Biochemist: This site mixes a proline-rich loop with strands bearing arginines and aromatic rings, so a binder must cover greasy surface without stranding charged groups. The target is an (S)-ureidoglycine aminohydrolase cupin domain-containing protein from Pseudomonadota, possibly one domain of it.

The target sequence is: MRYHSSQPADDSVVPIQQAAQREPSGTPPAHLLLTPAPVCRNFTDYRSVDGAFTCGTWDSTPYHRSAMFYHHYELMYLLDGSVTFIDEIGRTETFVRGDIFLVEQSAQCSWESREDVAKVYAIYRPA

The starting 65-residue minibinder is: NTESKVRQIAEDVLRKMKEAGVTAIGDQALDEHLYTAAKERFPDEDKARIFELVELAWKVVDELQ

Folding the sequences together gives this model.
């Protein structure tokens, strides 16, 4: 399902509604999960017409999923909680509330959060 | 053929998400499910090929939304 803004086509400044009521966004496939399934929620503030760019907010209860590659670029700003990424060769990065970071397209890494986590995200999926 | 298998992957992922009560599908969740389905349907393909298959599946997802 695609979110469509009700703003006029020439409105070029879109706020990120950090307090928006988020709705179920889908959870990682069971095959990837190393822990019980989380509850993940999303609110999309903007989606480009071609679907290549989206941004909004997301939150989740704790989970750990195994490594997979990202088919998109994703800038993340953590609003709450923490997350640890481990890549294919064991390089480990842990981010906390207030951190801003980029996951590059084709990065292959796991996701582990041990507490509720929330983020602002921007996703670019090149054609 | 590959095109029909990829279309089936995209359709199945979207159908399963809808059946599971997903109302605000996120691109992150779609990426996870498309990746997993591609790996399941093409288990012997290398990383570069799986990347291409997921890209093709995303084009179908974009058409269906």
């Amino acid at each position: 399902m695609r979110y469509h803004s009700s703003q006029p086509a020439d409105d070029s400044v879109v706020p990120i509604q950090q307090a928006a009521q988020r709705e179920p966004s889908g959870t990682p496939p069971a095959h990837l999960l190393l822990t019980p399934a989380p509850v993940c929620r999303n609110f999309t503030d903007y989606r480009s017409v071609d679907g290549a760019f989206t941004c909004g907010t997301w939150d989740s209860t704790p989970y750990h999923r195994s490594a997979m590659f990202y088919h998109h670029y994703e800038l993340m700003y953590l609003l709450d909680g923490s997350v640890t990424f481990i890549d294919e060769i064991g390089r480990t990065e842990t981010f906390v509330r207030g951190d801003i970071f980029l996951v590059e397209q084709s990065a292959q890494c796991s996701w582990e959060s041990r507490e509720d986590v929330a983020k602002v995200y921007a996703i670019y999926r090149p054609a | 053929n590959t095109e029909s298998k990829v279309r089936q992957i995209a359709e199945d992922v979207l159908r399963k998400m809808k059946e599971a009560g997903v109302t605000a599908i996120g691109d992150q969740a779609l990426d996870e499910h498309l990746y997993t389905a591609a790996k399941e349907r093409f288990p012997d393909e290398d990383k570069a090929r799986i990347f291409e298959l997921v890209e093709l599946a995303w084009k179908v997802v974009d058409e269906l939304q």

Structural biologist: All the structures and binding outcomes here are computed rather than measured.

Biochemist: How does changing the binder's alanine 24 to methionine compare with the start, our first baseline?

Structural biologist: This loop alanine touches target Glu23 and Asn42, and its backbone hydrogen-bonds to target Pro24 and Asn42. The variant is predicted to roughly match the baseline, so alanine stays. Methionine reaches target Phe43 but loses the Asn42 bond, perhaps an even trade.

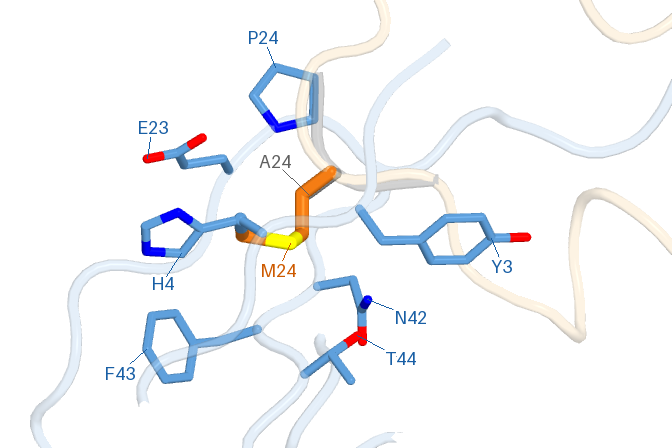
Alanine 24 to methionine, with the old side chain gray, the new one orange, and target residues including Glu23, Asn42 and Phe43 blue. Only one of the repeated predictions is pictured each time, with dashes for its possible hydrogen bonds; the description keeps to bonds found in a majority of the models.

Biochemist: Is the glutamate 32 to valine variant an improvement?

Structural biologist: From helix 2, glutamate lies against target Pro28, Pro29 and Met68 and forms a salt bridge with Arg65. The prediction is a step backward. Valine keeps only Pro29 and Met68; its short, branched side chain probably lacks reach and suits a helix poorly.

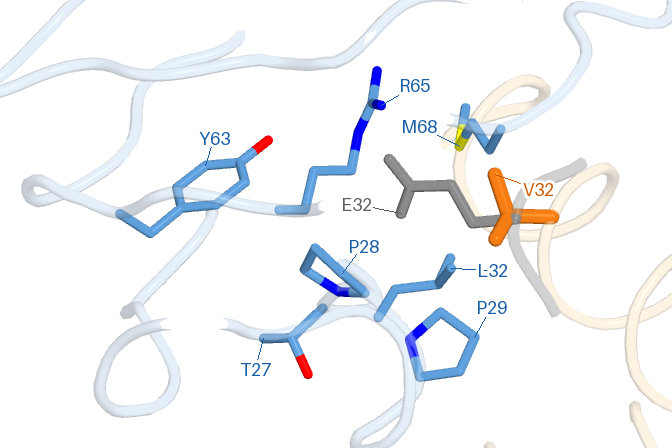
Glutamate 32 to valine, near target Pro28, Pro29, Arg65 and Met68.

Biochemist: Can phenylalanine 51 to serine be regarded as beneficial?

Structural biologist: That helix 3 ring rests on target His71, Gln105 and Ser106. The change is computed to be inconsequential and isn't kept. Serine touches target Phe69 instead, and binder Asp31 shifts a hydrogen bond from target His72 to His71, so the interface may adjust around the loss.

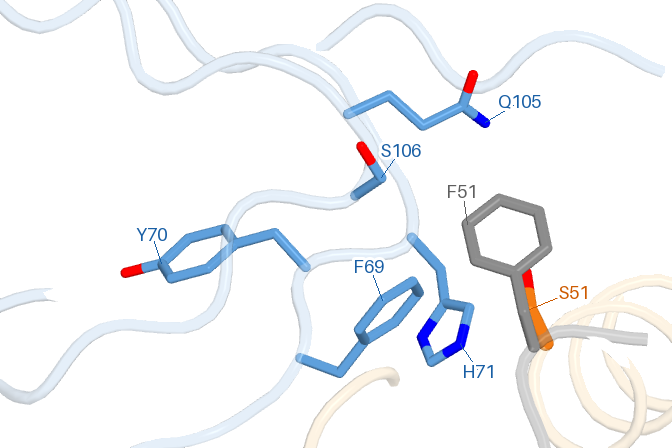
Phenylalanine 51 to serine, near target Phe69, His71 and Gln105.

Biochemist: Is binding better after alanine 24 to asparagine, or not?

Structural biologist: Alanine still meets target Glu23, Pro24 and Asn42. Predicted binding is better, and this becomes the baseline. Asparagine hydrogen-bonds to those residues' backbones and the Asn42 side chain, while its own backbone pairs with target Gly26. An amide, both donor and acceptor, plausibly suits this exposed backbone.

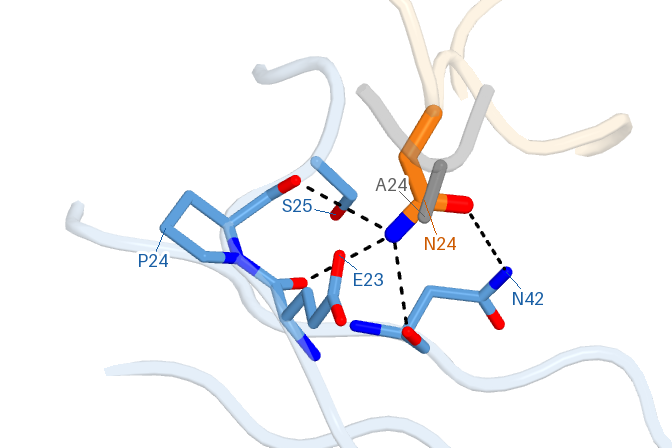
Alanine 24 to asparagine, near target Glu23, Pro24 and Asn42.

Biochemist: How does glutamate 32 to isoleucine affect this binder?

Structural biologist: Glutamate spans target Pro28, Pro29, Met68 and Arg65. The variant is expected to fall far below the baseline. No reliable bound arrangement emerges, so there are no contacts to interpret, though isoleucine shares valine's branching next to the backbone.

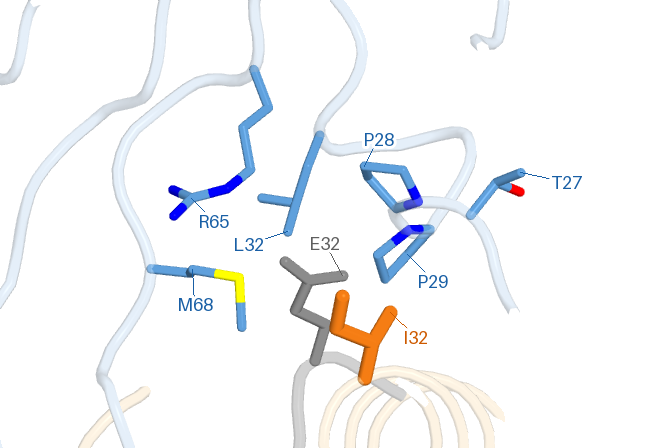
Glutamate 32 to isoleucine, near target Pro29, Arg65 and Met68.

Biochemist: Does isoleucine 25 to proline improve on the baseline?

Structural biologist: This loop residue pairs backbone to backbone with target Gly26. The modelled result is a step backward. Proline only grazes target Ser25, and binder Asn24 loses hydrogen bonds to the target backbone. Lacking an amide hydrogen and restricting the chain, proline probably disrupts the loop's pairing.

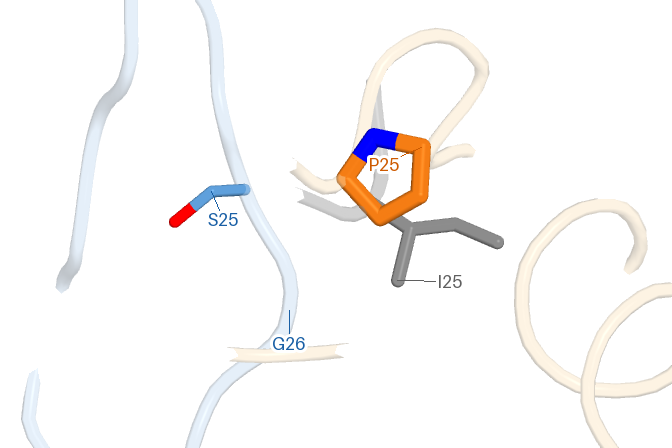
Isoleucine 25 to proline, beside target Ser25 and Gly26.

Biochemist: Can phenylalanine 51 to histidine be called beneficial?

Structural biologist: The ring now contacts target Phe69, His71, Gln105 and Ser106. The change is predicted to be strongly detrimental. Histidine keeps Phe69 and hydrogen-bonds to His71 but leaves Gln105 and Ser106, and the binder's loop loses hydrogen bonds. Since serine is tolerated in the starting design, polarity alone doesn't explain this.

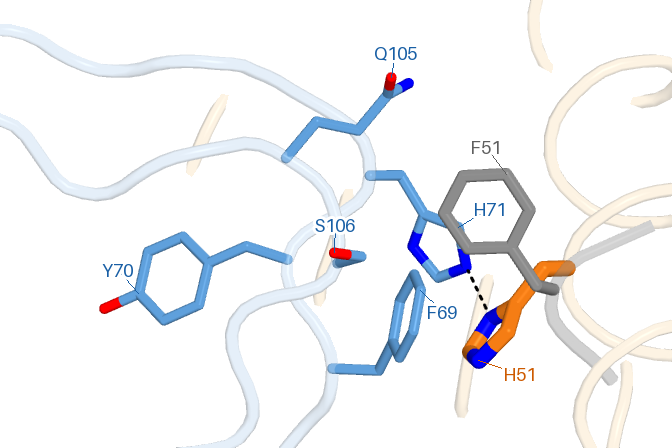
Phenylalanine 51 to histidine, near target Phe69, His71 and Ser106.

Biochemist: Is binding better after aspartate 27 to isoleucine?

Structural biologist: This helix 2 aspartate makes a salt bridge with target Arg47 and a hydrogen bond with Thr54. Computed binding is worse. Isoleucine lies against target Thr54 and Ile123, which in this baseline apparently doesn't repay the lost polar bonds, here and in the binder's loop.

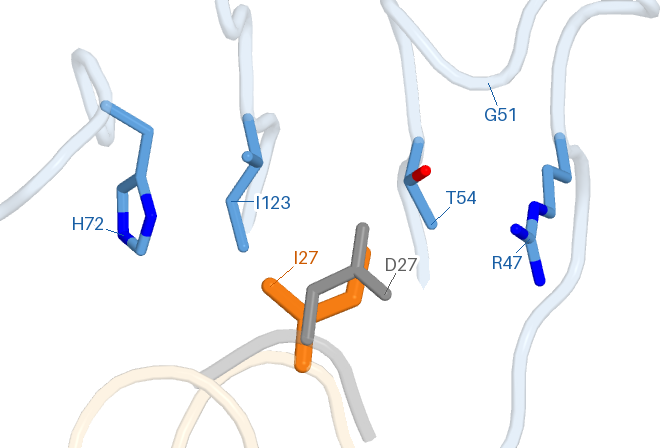
Aspartate 27 to isoleucine, near target Arg47, Thr54 and Ile123.

Biochemist: How does glutamate 55 to tyrosine compare?

Structural biologist: On helix 3, glutamate touches target His71 and hydrogen-bonds to it through the backbone. The variant is predicted to underperform the baseline. Tyrosine meets target Ala127 instead, and binder Asp27 loses its bridge to target Arg47. The bulky ring may shift the binder.

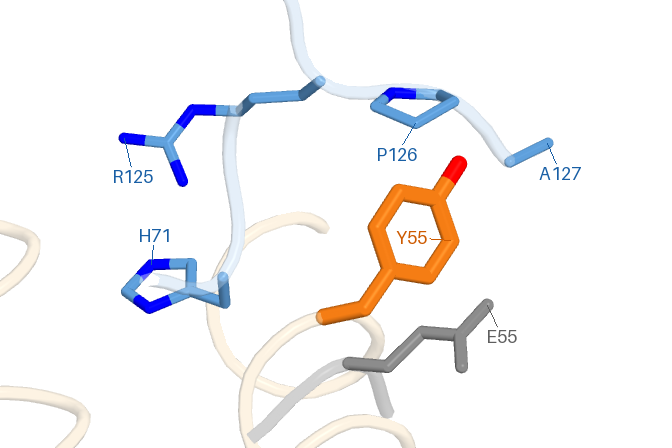
Glutamate 55 to tyrosine, near target His71, Arg125 and Ala127.

Biochemist: Is aspartate 27 to alanine with lysine 47 to isoleucine an improvement?

Structural biologist: Aspartate holds target Arg47 and Thr54; the helix 3 lysine pairs with target Glu88 and hydrogen-bonds to Gln108. The prediction is a large step backward. Alanine touches target Ile123, and isoleucine target Phe69. Losing the charge pairs may be costly, but neither change can be blamed alone.

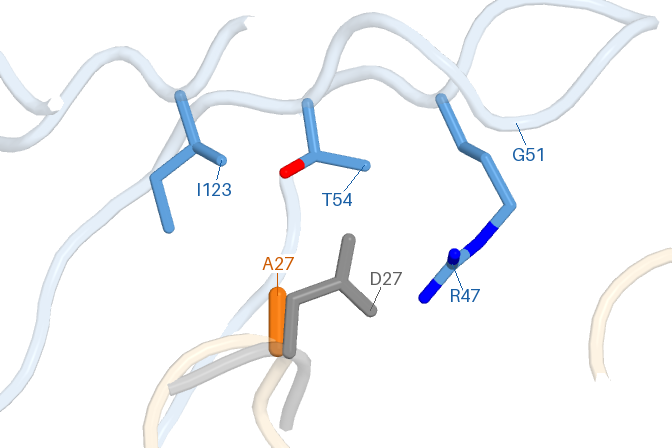
Aspartate 27 to alanine, near target Arg47, Thr54 and Ile123.

Biochemist: Can glutamate 55 to leucine be regarded as helpful?

Structural biologist: Glutamate still sits against target His71. The change is predicted to be beneficial and joins Asn24 in the baseline. Leucine lies against target Arg125, perhaps along its hydrocarbon stem, while binder Asp31 and Tyr35 gain contacts with target His71. A moderate aliphatic side chain seems to fit here.

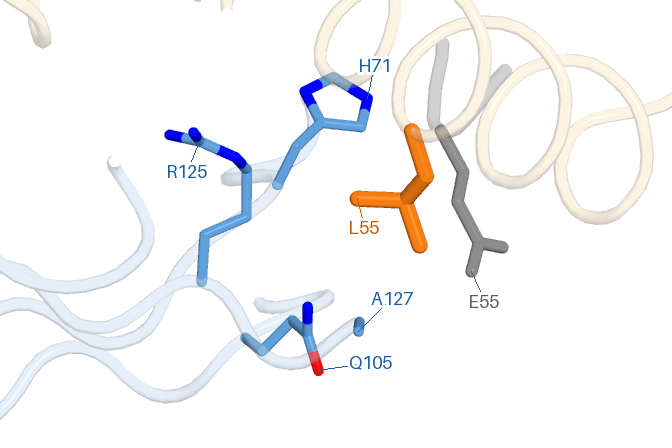
Glutamate 55 to leucine, near target His71 and Arg125.

Biochemist: Is binding better after threonine 36 to serine, or not?

Structural biologist: This helix 2 threonine touches target Pro29 and His31. Predicted binding is essentially unchanged, so threonine stays. Serine keeps Pro29 and hydrogen-bonds to His31, suggesting that the methyl group matters little.

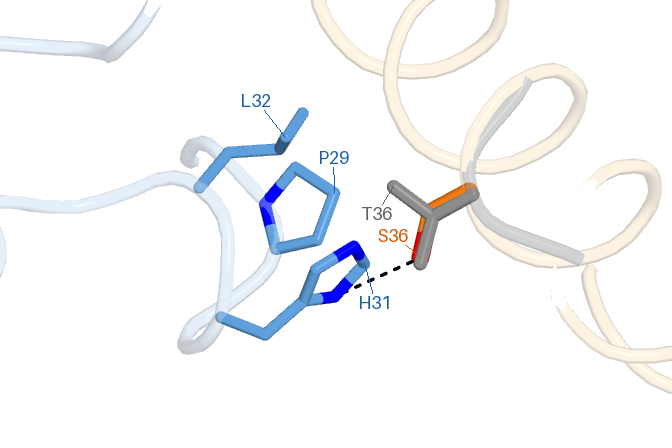
Threonine 36 to serine, beside target Pro29 and His31.

Biochemist: How does aspartate 27 to isoleucine fare together with lysine 47 to proline?

Structural biologist: Aspartate engages target Arg47 and Thr54, and lysine target Phe69, Glu88 and Gln108. The pair is expected to outperform the baseline, and both changes are kept. Isoleucine covers target Thr54 and Ile123, while proline just brushes Phe69. In the binder's loop, Asn24 loses hydrogen bonds as Val22 and Gly26 gain contacts with target Ser25. Isoleucine alone scores worse before Leu55 is present, so its value probably depends on Pro47, Leu55 or both.

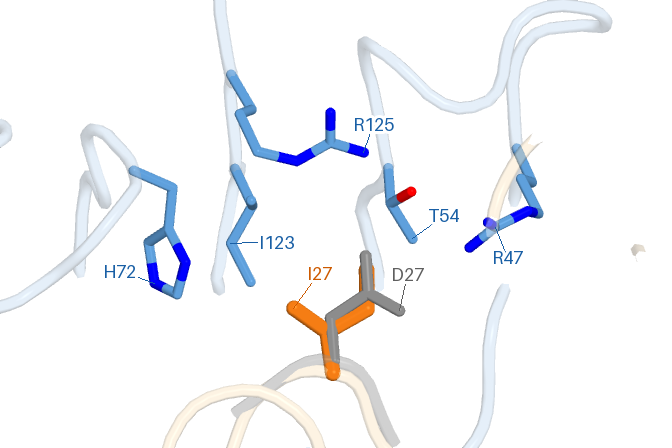
Aspartate 27 to isoleucine, near target Arg47, Thr54, Ile123 and Arg125.

Biochemist: Is glutamate 32 to tryptophan with tyrosine 35 to histidine an improvement?

Structural biologist: Glutamate meets target Pro28, Pro29, Arg65 and Met68; tyrosine, a turn along helix 2, meets target Met68 and His71. The variant is computed to be on par and isn't kept. Tryptophan gives up the salt bridge but adds target Thr27 and Cys40, and histidine adds a hydrogen bond to His71. Either gain might compensate.

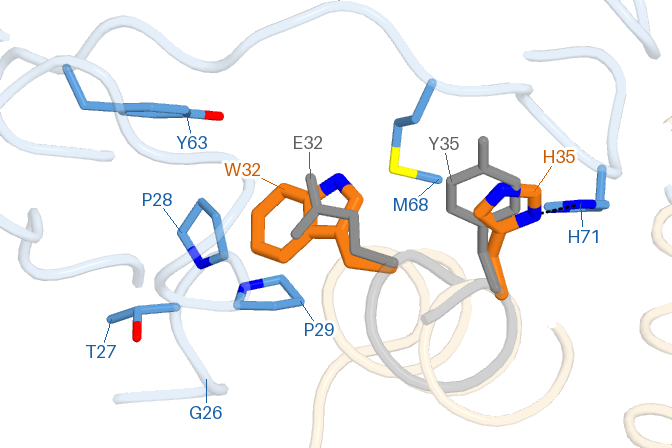
Glutamate 32 to tryptophan and tyrosine 35 to histidine, near target Pro28, Pro29, Met68 and His71.

Biochemist: Can isoleucine 27 to phenylalanine with phenylalanine 51 to leucine be considered beneficial?

Structural biologist: Isoleucine touches target Thr54 and Ile123, and phenylalanine target Phe69, His71, Gln105 and Ser106. The pair is predicted to be strongly detrimental. Binder Phe27 contacts target His72, Ile123 and Arg125, while binder Leu51 keeps only target His71 and Gln105. Binder Asp31 also loses its packing against the target histidines, which either change might cause.

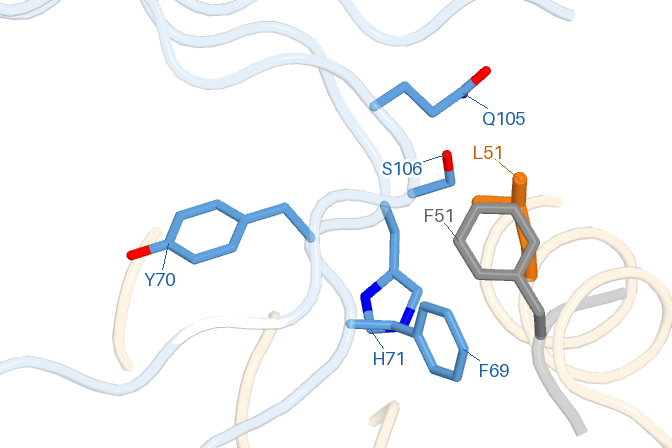
Phenylalanine 51 to leucine, near target Phe69, His71 and Gln105.

Biochemist: Is binding better after leucine 55 to phenylalanine?

Structural biologist: Leucine now rests on target His71 and Arg125. Modelled binding is far worse. Phenylalanine keeps those and adds target Gln105, so the contacts don't explain the drop. Taken with tyrosine, it suggests that rings fit poorly here.

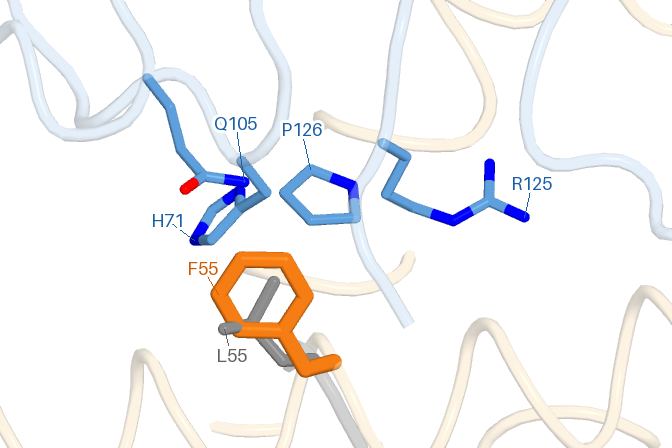
Leucine 55 to phenylalanine, near target His71, Gln105 and Arg125.

Biochemist: How does lysine 39 to valine affect the binder?

Structural biologist: This helix 2 lysine has no lasting contact with the target. The variant is predicted to roughly match the baseline, so lysine stays. Valine makes no lasting contact either, which probably explains the indifference.

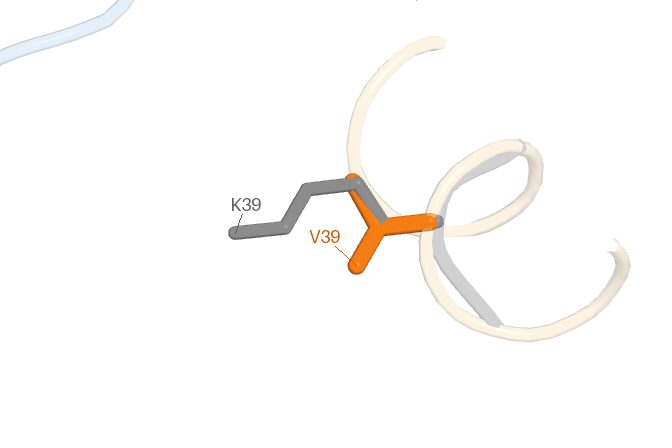
Lysine 39 to valine, with no target residue close enough to draw.

Biochemist: Which design comes out best overall?

Structural biologist: The one combining alanine 24 to asparagine, aspartate 27 to isoleucine, lysine 47 to proline and glutamate 55 to leucine. It is predicted to bind far better than the start, with a confidently modelled interface.

Its sequence is: NTESKVRQIAEDVLRKMKEAGVTNIGIQALDEHLYTAAKERFPDEDPARIFELVLLAWKVVDELQ

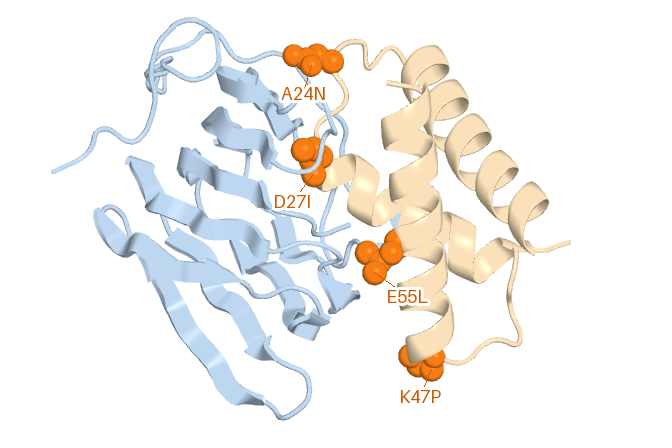
The final complex, with the target pale blue, the binder pale orange and the changed side chains as orange spheres.

Biochemist: So what does this target want from a binder?

Structural biologist: The predictions favor nonpolar packing interspersed with polar anchors. On binder helix 2, Ile27 covers target Thr54 and Ile123, Gln28 rests on target Trp58, Asp31 hydrogen-bonds to target His71, and Tyr35 covers target Met68. Binder Glu32 pairs with target Arg65 and, with His33 and Thr36, lines the target's proline-rich loop. On helix 3, binder Phe51, Val54 and Leu55 surround target His71, binder Trp58 leans on target Arg125, and binder Asp62 bridges target Arg47 and Arg125. Several of these positions are never varied, so their importance is inferred from structure.

Among the binder positions explored, the predictions favor a long side chain at 32, a small hydroxyl-bearing one at 36 and leucine at 55. Phenylalanine is a sound choice at 51, though serine is tolerated in the starting design. Asn24 helps when introduced but has no steady contact in the final model, and Ile27 is favored only alongside Pro47 and Leu55. The predictions argue against proline at 25, valine or isoleucine at 32, histidine at 51 and aromatic rings at 55, and against pairing Ala27 with Ile47 or Phe27 with Leu51.